The target was Imm2, an immunity protein from Streptomyces, and the sequence used may represent one domain of it.

Target sequence: MPVYSSLTRALAEALLDILWFIDGSEDEQMDPDDAVKLLEGVALLVNKLSSDQRNELINLLGTMAEAEADSARREILEGFPEGFGLLEGAV

The site was largely helical, with hydrophobic side chains bordered by acidic residues and loops. The binder was a nanobody (VHH) of 122 residues.

Starting sequence: QVQLQESGGGLVQAGGSLRLSCAASGNISGIILMGWYRQAPGKEREFVAGIIWNGGTFYADSVKGRFTISRDNAKNTVYLQMNSLKPEDTAVYYCAVLIVNVDTGSAITTYWGQGTQVTVSS

Backbone model:
């Protein structure tokens, strides 16, 4: 019986669910001001990660994307590193 | 530093259309949201439309069905197609881009365009 491979993986799955909800794929769109505030909060948290933590997150999101059967959810995972500036350290 | 170049505003008769564009350039680590706010004389700035990093779109209720936001990822450019314009759409429209700045540990930075006047006459 599978469990998440780590607490970090479980929390990243929860983050994905929140981002999916913000995307507004249902009938009702989230209040845009609330969505902006939530996205700002996620970005602030990501901005506080060390280089090692950023690399760990990038790798984890990649693994999650490979396992994701839903194409819309996969696009969230695949786009997150670039959108939230995780790839900046490549310089 | 990031620079925004806006274009597309002007004077149009009610029922007409305009297309706004906003191109972001410079040292950009990531773009979380690109979009438009507007401010009519004597009113507070209000959200109009936005597109987030994964392509999701948001619209104010007052413009839903009439305005369409889109993005050219290769050019970091956002467009706002405004159809069926009404006099109450008259405002200065500001491009806004929410950008992650990760090199200093500082918070997210919102960059604003200079503003583009849209005037809808009856």
């Amino acid at each position: 019986m599978p469990v998440y491979s780590s607490l970090t993986r479980a929390l990243a799955e929860a983050l994905l669910d929140i981002l999916w909800f913000i995307d507004g794929s249902e009938d009702e769109q989230m209040d845009p001001d609330d969505a902006v505030k939530l996205l700002e909060g996620v970005a602030l948290l990501v901005n506080k990660l060390s280089s090692d933590q950023r690399n760990e997150l990038i790798n984890l999101l990649g693994t999650m994307a490979e396992a994701e059967a839903d194409s819309a959810r996969r696009e969230i995972l695949e786009g997150f590193p670039e959108g939230f500036g995780l790839l900046e350290g490549a310089v | 530093q990031v620079q925004l170049q806006e274009s597309g505003g002007g004077l149009v008769q009610a029922g007409g259309s305009l297309r706004l564009s906003c191109a972001a350039s410079g040292n950009i680590s990531g773009i979380i949201l690109m979009g438009w706010y507007r401010q009519a004389p004597g009113k507070e700035r209000e959200f109009v439309a936005g597109i987030i990093w994964n392509g999701g779109t948001f619209y104010a209720d007052s413009v839903k069905g009439r305005f369409t936001i889109s993005r050219d990822n290769a050019k970091n450019t956002v467009y706002l197609q405004m159809n069926s314009l009404k006099p109450e759409d008259t405002a200065v429209y500001y491009c806004a881009v929410l950008i992650v700045n990760v090199d200093t540990g500082s918070a997210i930075t919102t960059y604003w365009g200079q503003g583009t006047q849209v005037t809808v006459s009856s």

Residues are numbered sequentially along each chain, not by an antibody scheme. All structures and binding effects described here were computed, and none was measured.

In the starting model, the binder's CDR1 loop lay against target Leu39, Gly83, Phe84 and Glu88. CDR2 covered a surface that included target Leu19, Ile22, Pro32, Ile76 and Phe80, while CDR3 reached target Glu40, Ala43, Leu44 and Phe84. Each mutant was made from the running best and compared with it.

## Mutant 1: position 58

Phe58Ile, in CDR2, improved predicted binding and was carried forward. The phenylalanine had rested against target Ile22, Gln29, Pro32 and Ala35, of which isoleucine kept Gln29 and Pro32. Binder Val100 and Ala107 gained contact with target Ala43, while binder Leu98 left target Glu40 and the backbone hydrogen bond between binder Ile31 and target Gly83 disappeared. A smaller hydrophobic side chain may have let the nanobody settle differently.

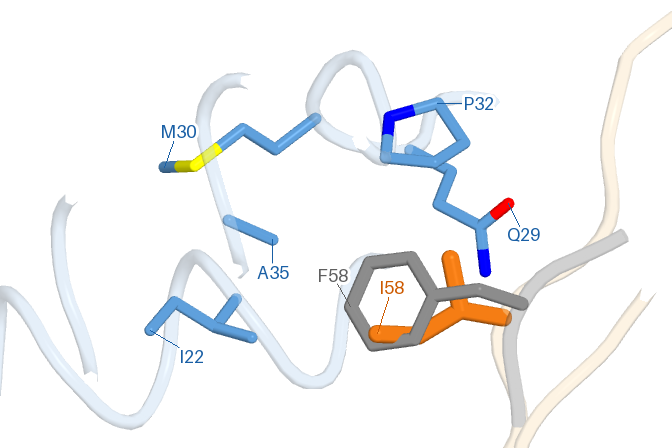
Phe58Ile, with the old side chain gray, the new one orange, and target Ile22, Gln29, Pro32 and Ala35 blue. Only one of the repeated predictions is pictured each time, with dashes for its possible hydrogen bonds; some don't hold up in repeat predictions, and the text doesn't count them.

## Mutant 2: positions 54, 59 and 100

Asn54Leu + Tyr59Phe + Val100Leu ranked far worse and was discarded. Previously, Asn54 had touched target Ile76, the Tyr59 backbone had hydrogen-bonded to target Gln29, and Val100 had met target Ala43 and Phe84. The mutant could not be placed reliably on the target, and no single mutation could be blamed.

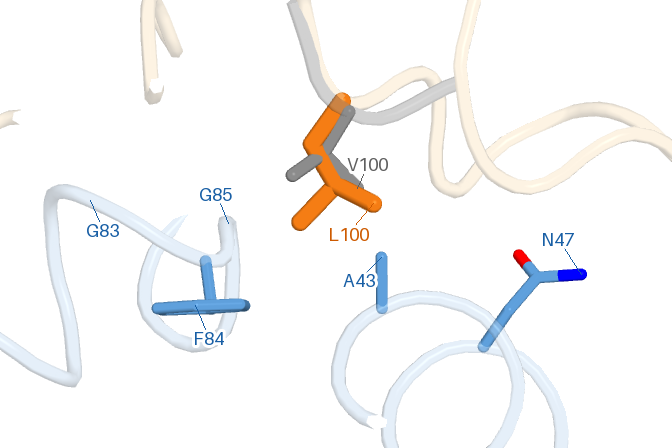
Val100Leu beside target Ala43, Asn47 and Phe84.

## Mutant 3: position 29

Ser29Arg, in CDR1, gave a better predicted binder, which became the running best. Serine had hydrogen-bonded to target Glu88, whereas arginine only grazed Glu82, Glu88 and the surrounding loop. Binder Ile28 gained packing and a backbone hydrogen bond with target Val91, and the bond from binder Ile31 to target Gly83 returned, although CDR3 lost some contacts. A positive charge might have suited this acidic edge, but no salt bridge appeared.

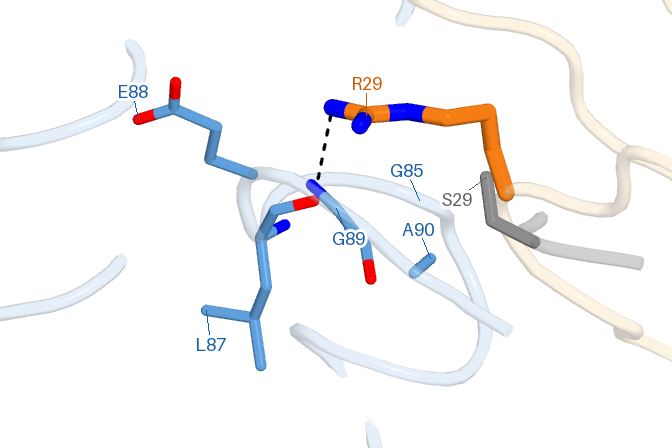
Ser29Arg near target Gly85, Leu87 and Glu88, with the old binder laid onto the new pose.

## Mutant 4: position 32

Ile32Leu, in CDR1, was expected to reduce affinity, so isoleucine stayed. It had touched both Leu39 and Phe84 of the target, while leucine reached only Phe84. The loop also lost its backbone hydrogen bonds to target Gly83 and Val91, though binder Ile108 regained target Glu40. Since both isomers are hydrophobic, the position of the branch probably mattered.

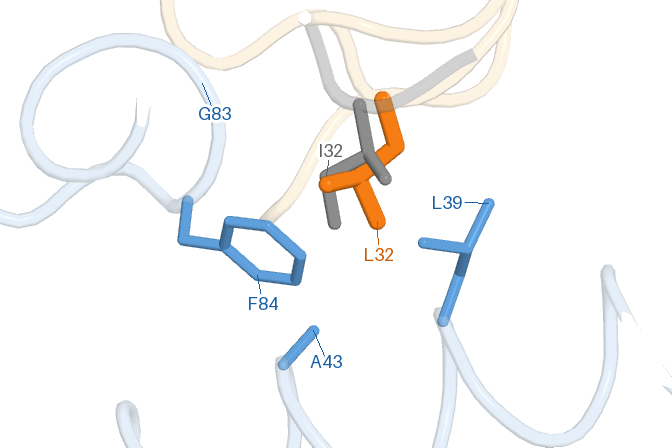
Ile32Leu with target Leu39, Ala43, Gly83 and Phe84.

## Mutant 5: position 30

With Gly30Tyr, in CDR1, predicted binding was greatly reduced, and the mutation was dropped. Glycine had sat lightly against target Glu82, Gly83 and Gly85, and the mutant had no dependable binding pose. The ring may have lacked room, or the loop may have needed glycine's backbone flexibility.

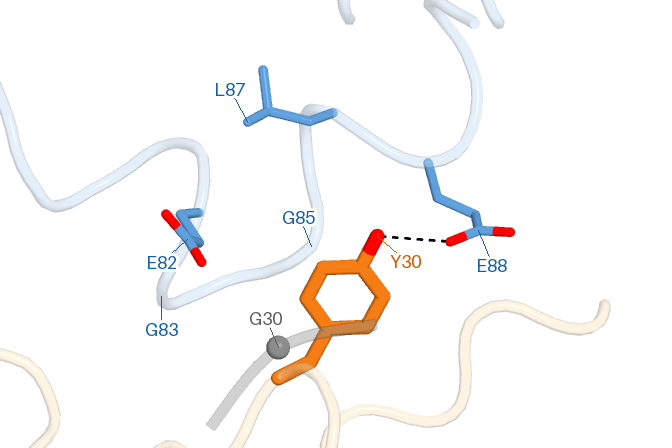
Gly30Tyr beside target Glu82, Gly83 and Gly85.

## Mutant 6: position 54

Asn54Ser, in CDR2, ranked better and joined the running best. Asparagine had hydrogen-bonded to target Asp23 and touched Ile76. Serine gave up that bond and lay against target Glu75 and Ile76, while binder Trp53 lost contact with target Gly83. A smaller polar residue may have fitted more easily, though the contacts did not clearly explain the gain.

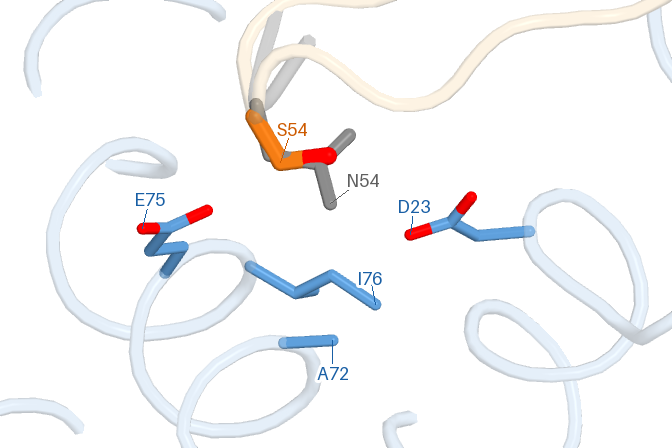
Asn54Ser among target Asp23, Glu75 and Ile76.

## Mutant 7: position 102

Val102Ile, in CDR3, left predicted binding about the same and was not kept. Valine had only brushed target Asn47, Arg54, Phe84 and Gly85, and isoleucine made no consistent contact. This peripheral position apparently had little to gain or lose.

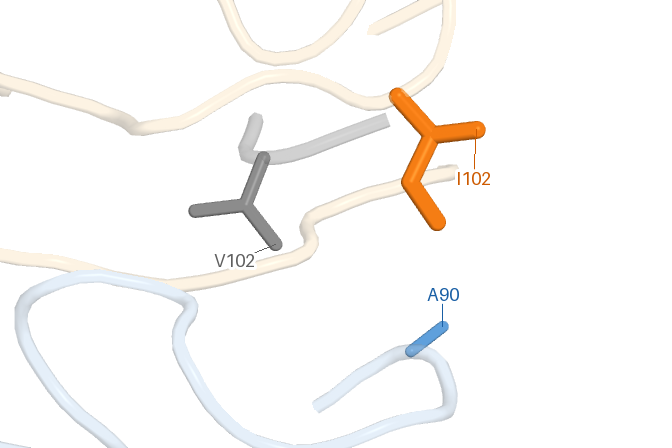
Val102Ile near target Ala90, with the old binder laid onto the new pose.

## Mutant 8: position 30

Gly30Lys made a far poorer predicted binder, and glycine was retained. Where glycine had skimmed the surface, lysine packed against target Gly85 and Glu88. However, binder Ile31 lost its backbone hydrogen bond to target Gly83, and binder Ser54 left target Glu75. Close approach of the backbone seemed to matter more than placing a positive charge near a glutamate.

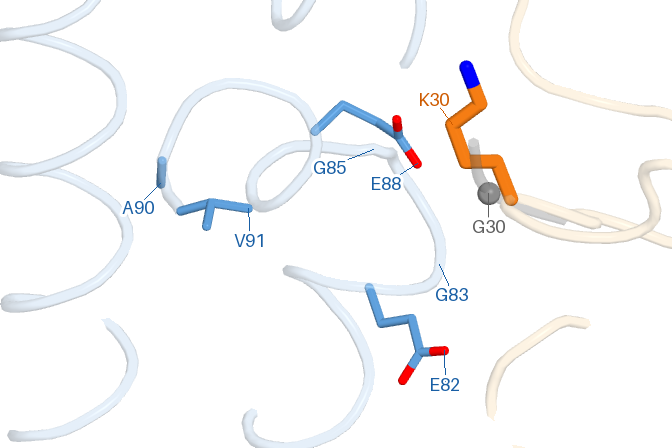
Gly30Lys with target Glu82, Gly83, Gly85 and Glu88.

## Mutant 9: positions 53, 103 and 108

The modelled interface improved with Trp53Phe + Asp103Gly + Ile108Thr, and all three were carried forward. In CDR2, phenylalanine kept tryptophan's contacts with target Leu19, Leu39, Ile76, Gly79, Phe80 and Phe84, losing only a hydrogen bond to the Ile76 backbone. In CDR3, Asp103 had lacked a steady partner, and glycine just reached target Asn47. Thr108 kept target Glu40 but gave up Ala43 and Leu44.

Elsewhere, binder Arg29 settled against target Glu88, the binder Tyr59 backbone bonded to target Gln29, and binder Ser54 lost target Glu75. Removing a negative charge near an acidic target may have helped, but no mutation was tested alone.

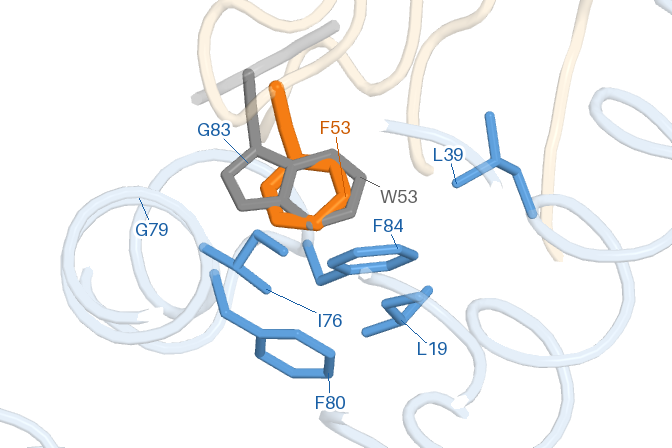
Trp53Phe amid target Leu19, Leu39, Ile76, Phe80 and Phe84.

## Mutant 10: position 33

Leu33Arg, in CDR1, was expected to reduce affinity sharply and was rejected. Leucine had rested on target Leu39, and the arginine mutant could not be positioned with confidence. Burying a long, charged side chain against a hydrophobic residue was probably costly, even with target Glu40 nearby.

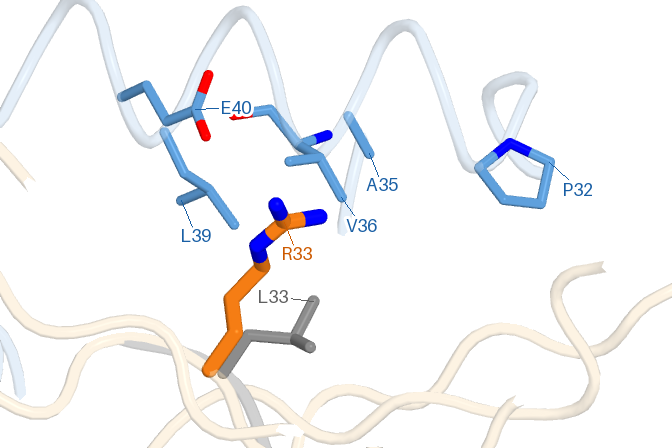
Leu33Arg laid onto the earlier pose, beside target Val36, Leu39 and Glu40.

## Mutant 11: position 30

Gly30Leu ranked far worse, leaving the running best unchanged. Like glycine, leucine made only glancing contact with target Glu82, Gly83 and Gly85. Binder Ser54 gained a hydrogen bond to target Asp23, but the bond from binder Ile31 to target Gly83 broke, and binder Arg29 and Ile52 lost target Glu88 and Ile22, respectively. Aromatic, charged and aliphatic replacements had all fared badly, suggesting a need for glycine itself.

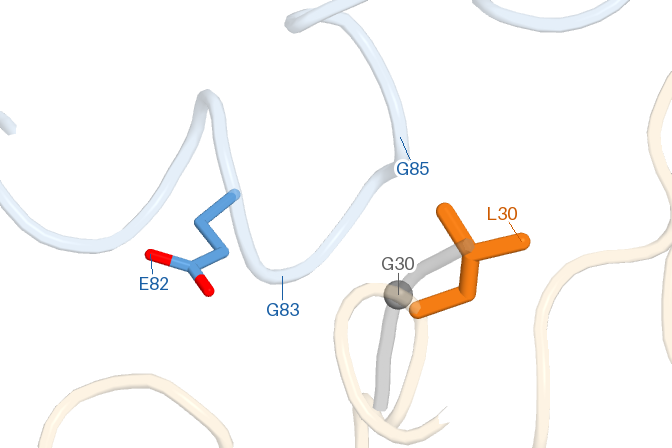
Gly30Leu next to target Glu82, Gly83 and Gly85.

## Mutant 12: position 29

Predicted binding was essentially unchanged by the reversion Arg29Ser, so arginine remained. Either residue lay against target Glu88, which binder Val102 also reached in the mutant. Arginine's earlier advantage may therefore have depended on the rest of the sequence at that stage.

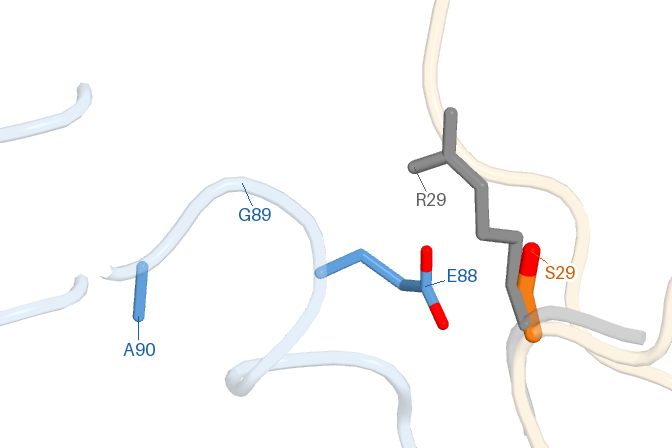
Arg29Ser beside target Glu88, Gly89 and Ala90.

## Mutant 13: position 53

With Phe53Gly, the modelled interface deteriorated severely, and phenylalanine was kept. Its ring had occupied the pocket formed by target Leu19, Leu39, Ile76, Gly79, Phe80 and Phe84. Without it no reliable pose emerged, consistent with the loss of a hydrophobic anchor.

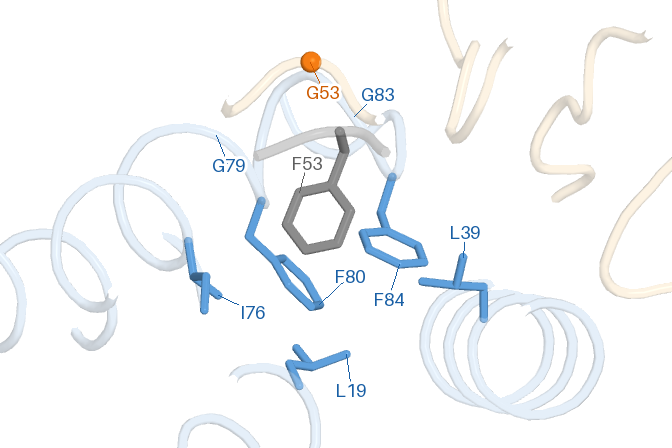
Phe53Gly laid onto the earlier pose, with target Leu19, Leu39, Ile76, Phe80 and Phe84.

## Mutant 14: position 59

Tyr59Trp, in CDR2, ranked about level with the running best and was not adopted. Both residues hydrogen-bonded to target Gln29 through their backbone, which probably explained the tolerance for a different ring. A new contact between binder Lys64 and target Glu26 brought no evident benefit.

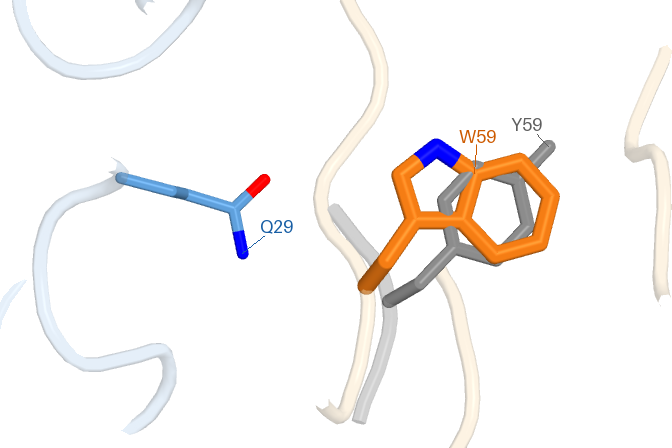
Tyr59Trp next to target Gln29.

## Mutant 15: position 53

Phe53Val was a much poorer predicted binder and was set aside. Phenylalanine had spanned the target pocket from Leu19 and Leu39 to Phe80 and Phe84, whereas the valine mutant found no convincing placement. Hydrophobicity alone seemed insufficient, as valine was probably too short to fill a space that had accepted either aromatic residue.

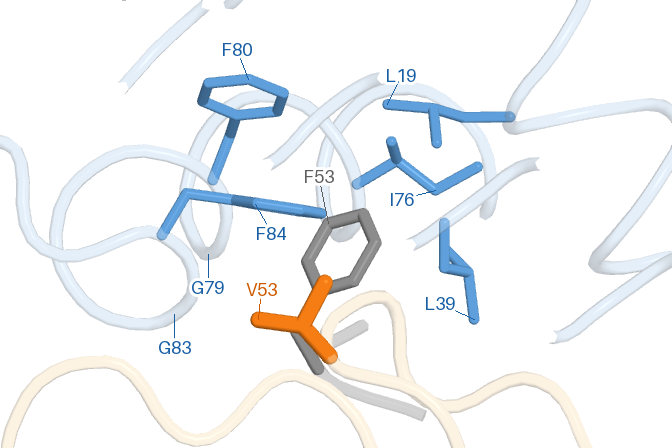
Phe53Val among target Leu19, Leu39, Ile76, Phe80 and Phe84.

## Mutant 16: positions 30, 58 and 102

Gly30Thr + Ile58Ser + Val102Ile greatly reduced predicted binding and was discarded. Beforehand, Gly30 had skimmed target Glu82, Gly83 and Gly85, Ile58 had packed against target Ile22, Gln29 and Pro32, and Val102 had grazed target Ala90. The mutant's pose was too uncertain to interpret. Earlier mutants made the loss of glycine a likely cause and Val102Ile a less likely one, but a small polar residue at position 58 could also have contributed.

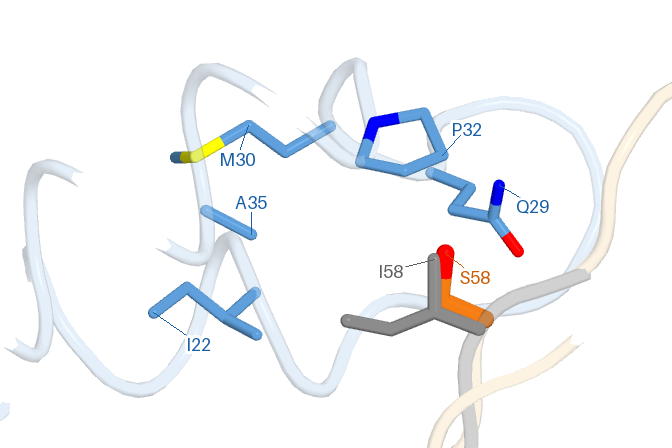
Ile58Ser laid onto the earlier pose, near target Ile22, Gln29 and Pro32.

## The overall best design

The best design was mutant 9, which carried Ser29Arg + Trp53Phe + Asn54Ser + Phe58Ile + Asp103Gly + Ile108Thr. It ranked far better than the start, and its interface was predicted with confidence.

Final sequence: QVQLQESGGGLVQAGGSLRLSCAASGNIRGIILMGWYRQAPGKEREFVAGIIFSGGTIYADSVKGRFTISRDNAKNTVYLQMNSLKPEDTAVYYCAVLIVNVGTGSATTTYWGQGTQVTVSS

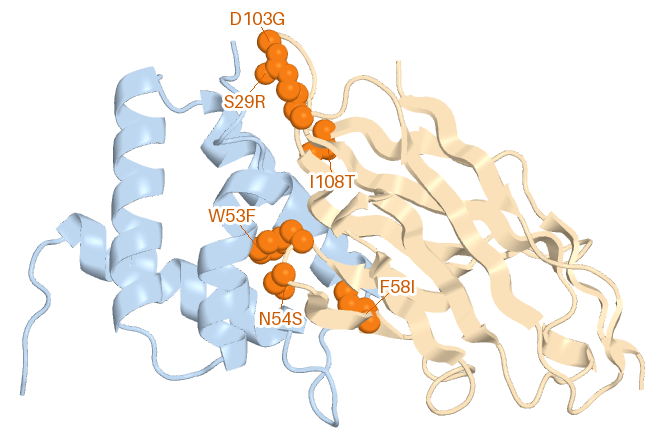
The final complex, with the target pale blue, the binder pale orange and the side chains that differ from the start as orange spheres.

The predictions favored an aromatic residue at binder position 53, seated among target Leu19, Leu39, Ile76, Phe80 and Phe84. They also strongly favored glycine at binder position 30, next to the backbone hydrogen bond from Ile31 to target Gly83. Around these, they preferred hydrophobic binder residues, with Ile32 on target Leu39 and Phe84, Leu33 on target Leu39, and Ile58 by target Ile22 and Pro32, along with a small serine at position 54.

Binder positions 29, 59 and 102 were more forgiving, accepting arginine or serine, tyrosine or tryptophan, and valine or isoleucine, respectively, in the later designs. By these predictions, the changes to avoid were adding a side chain at position 30, shrinking the ring at 53 to a small residue, putting arginine at 33, and exchanging isoleucine for leucine at 32.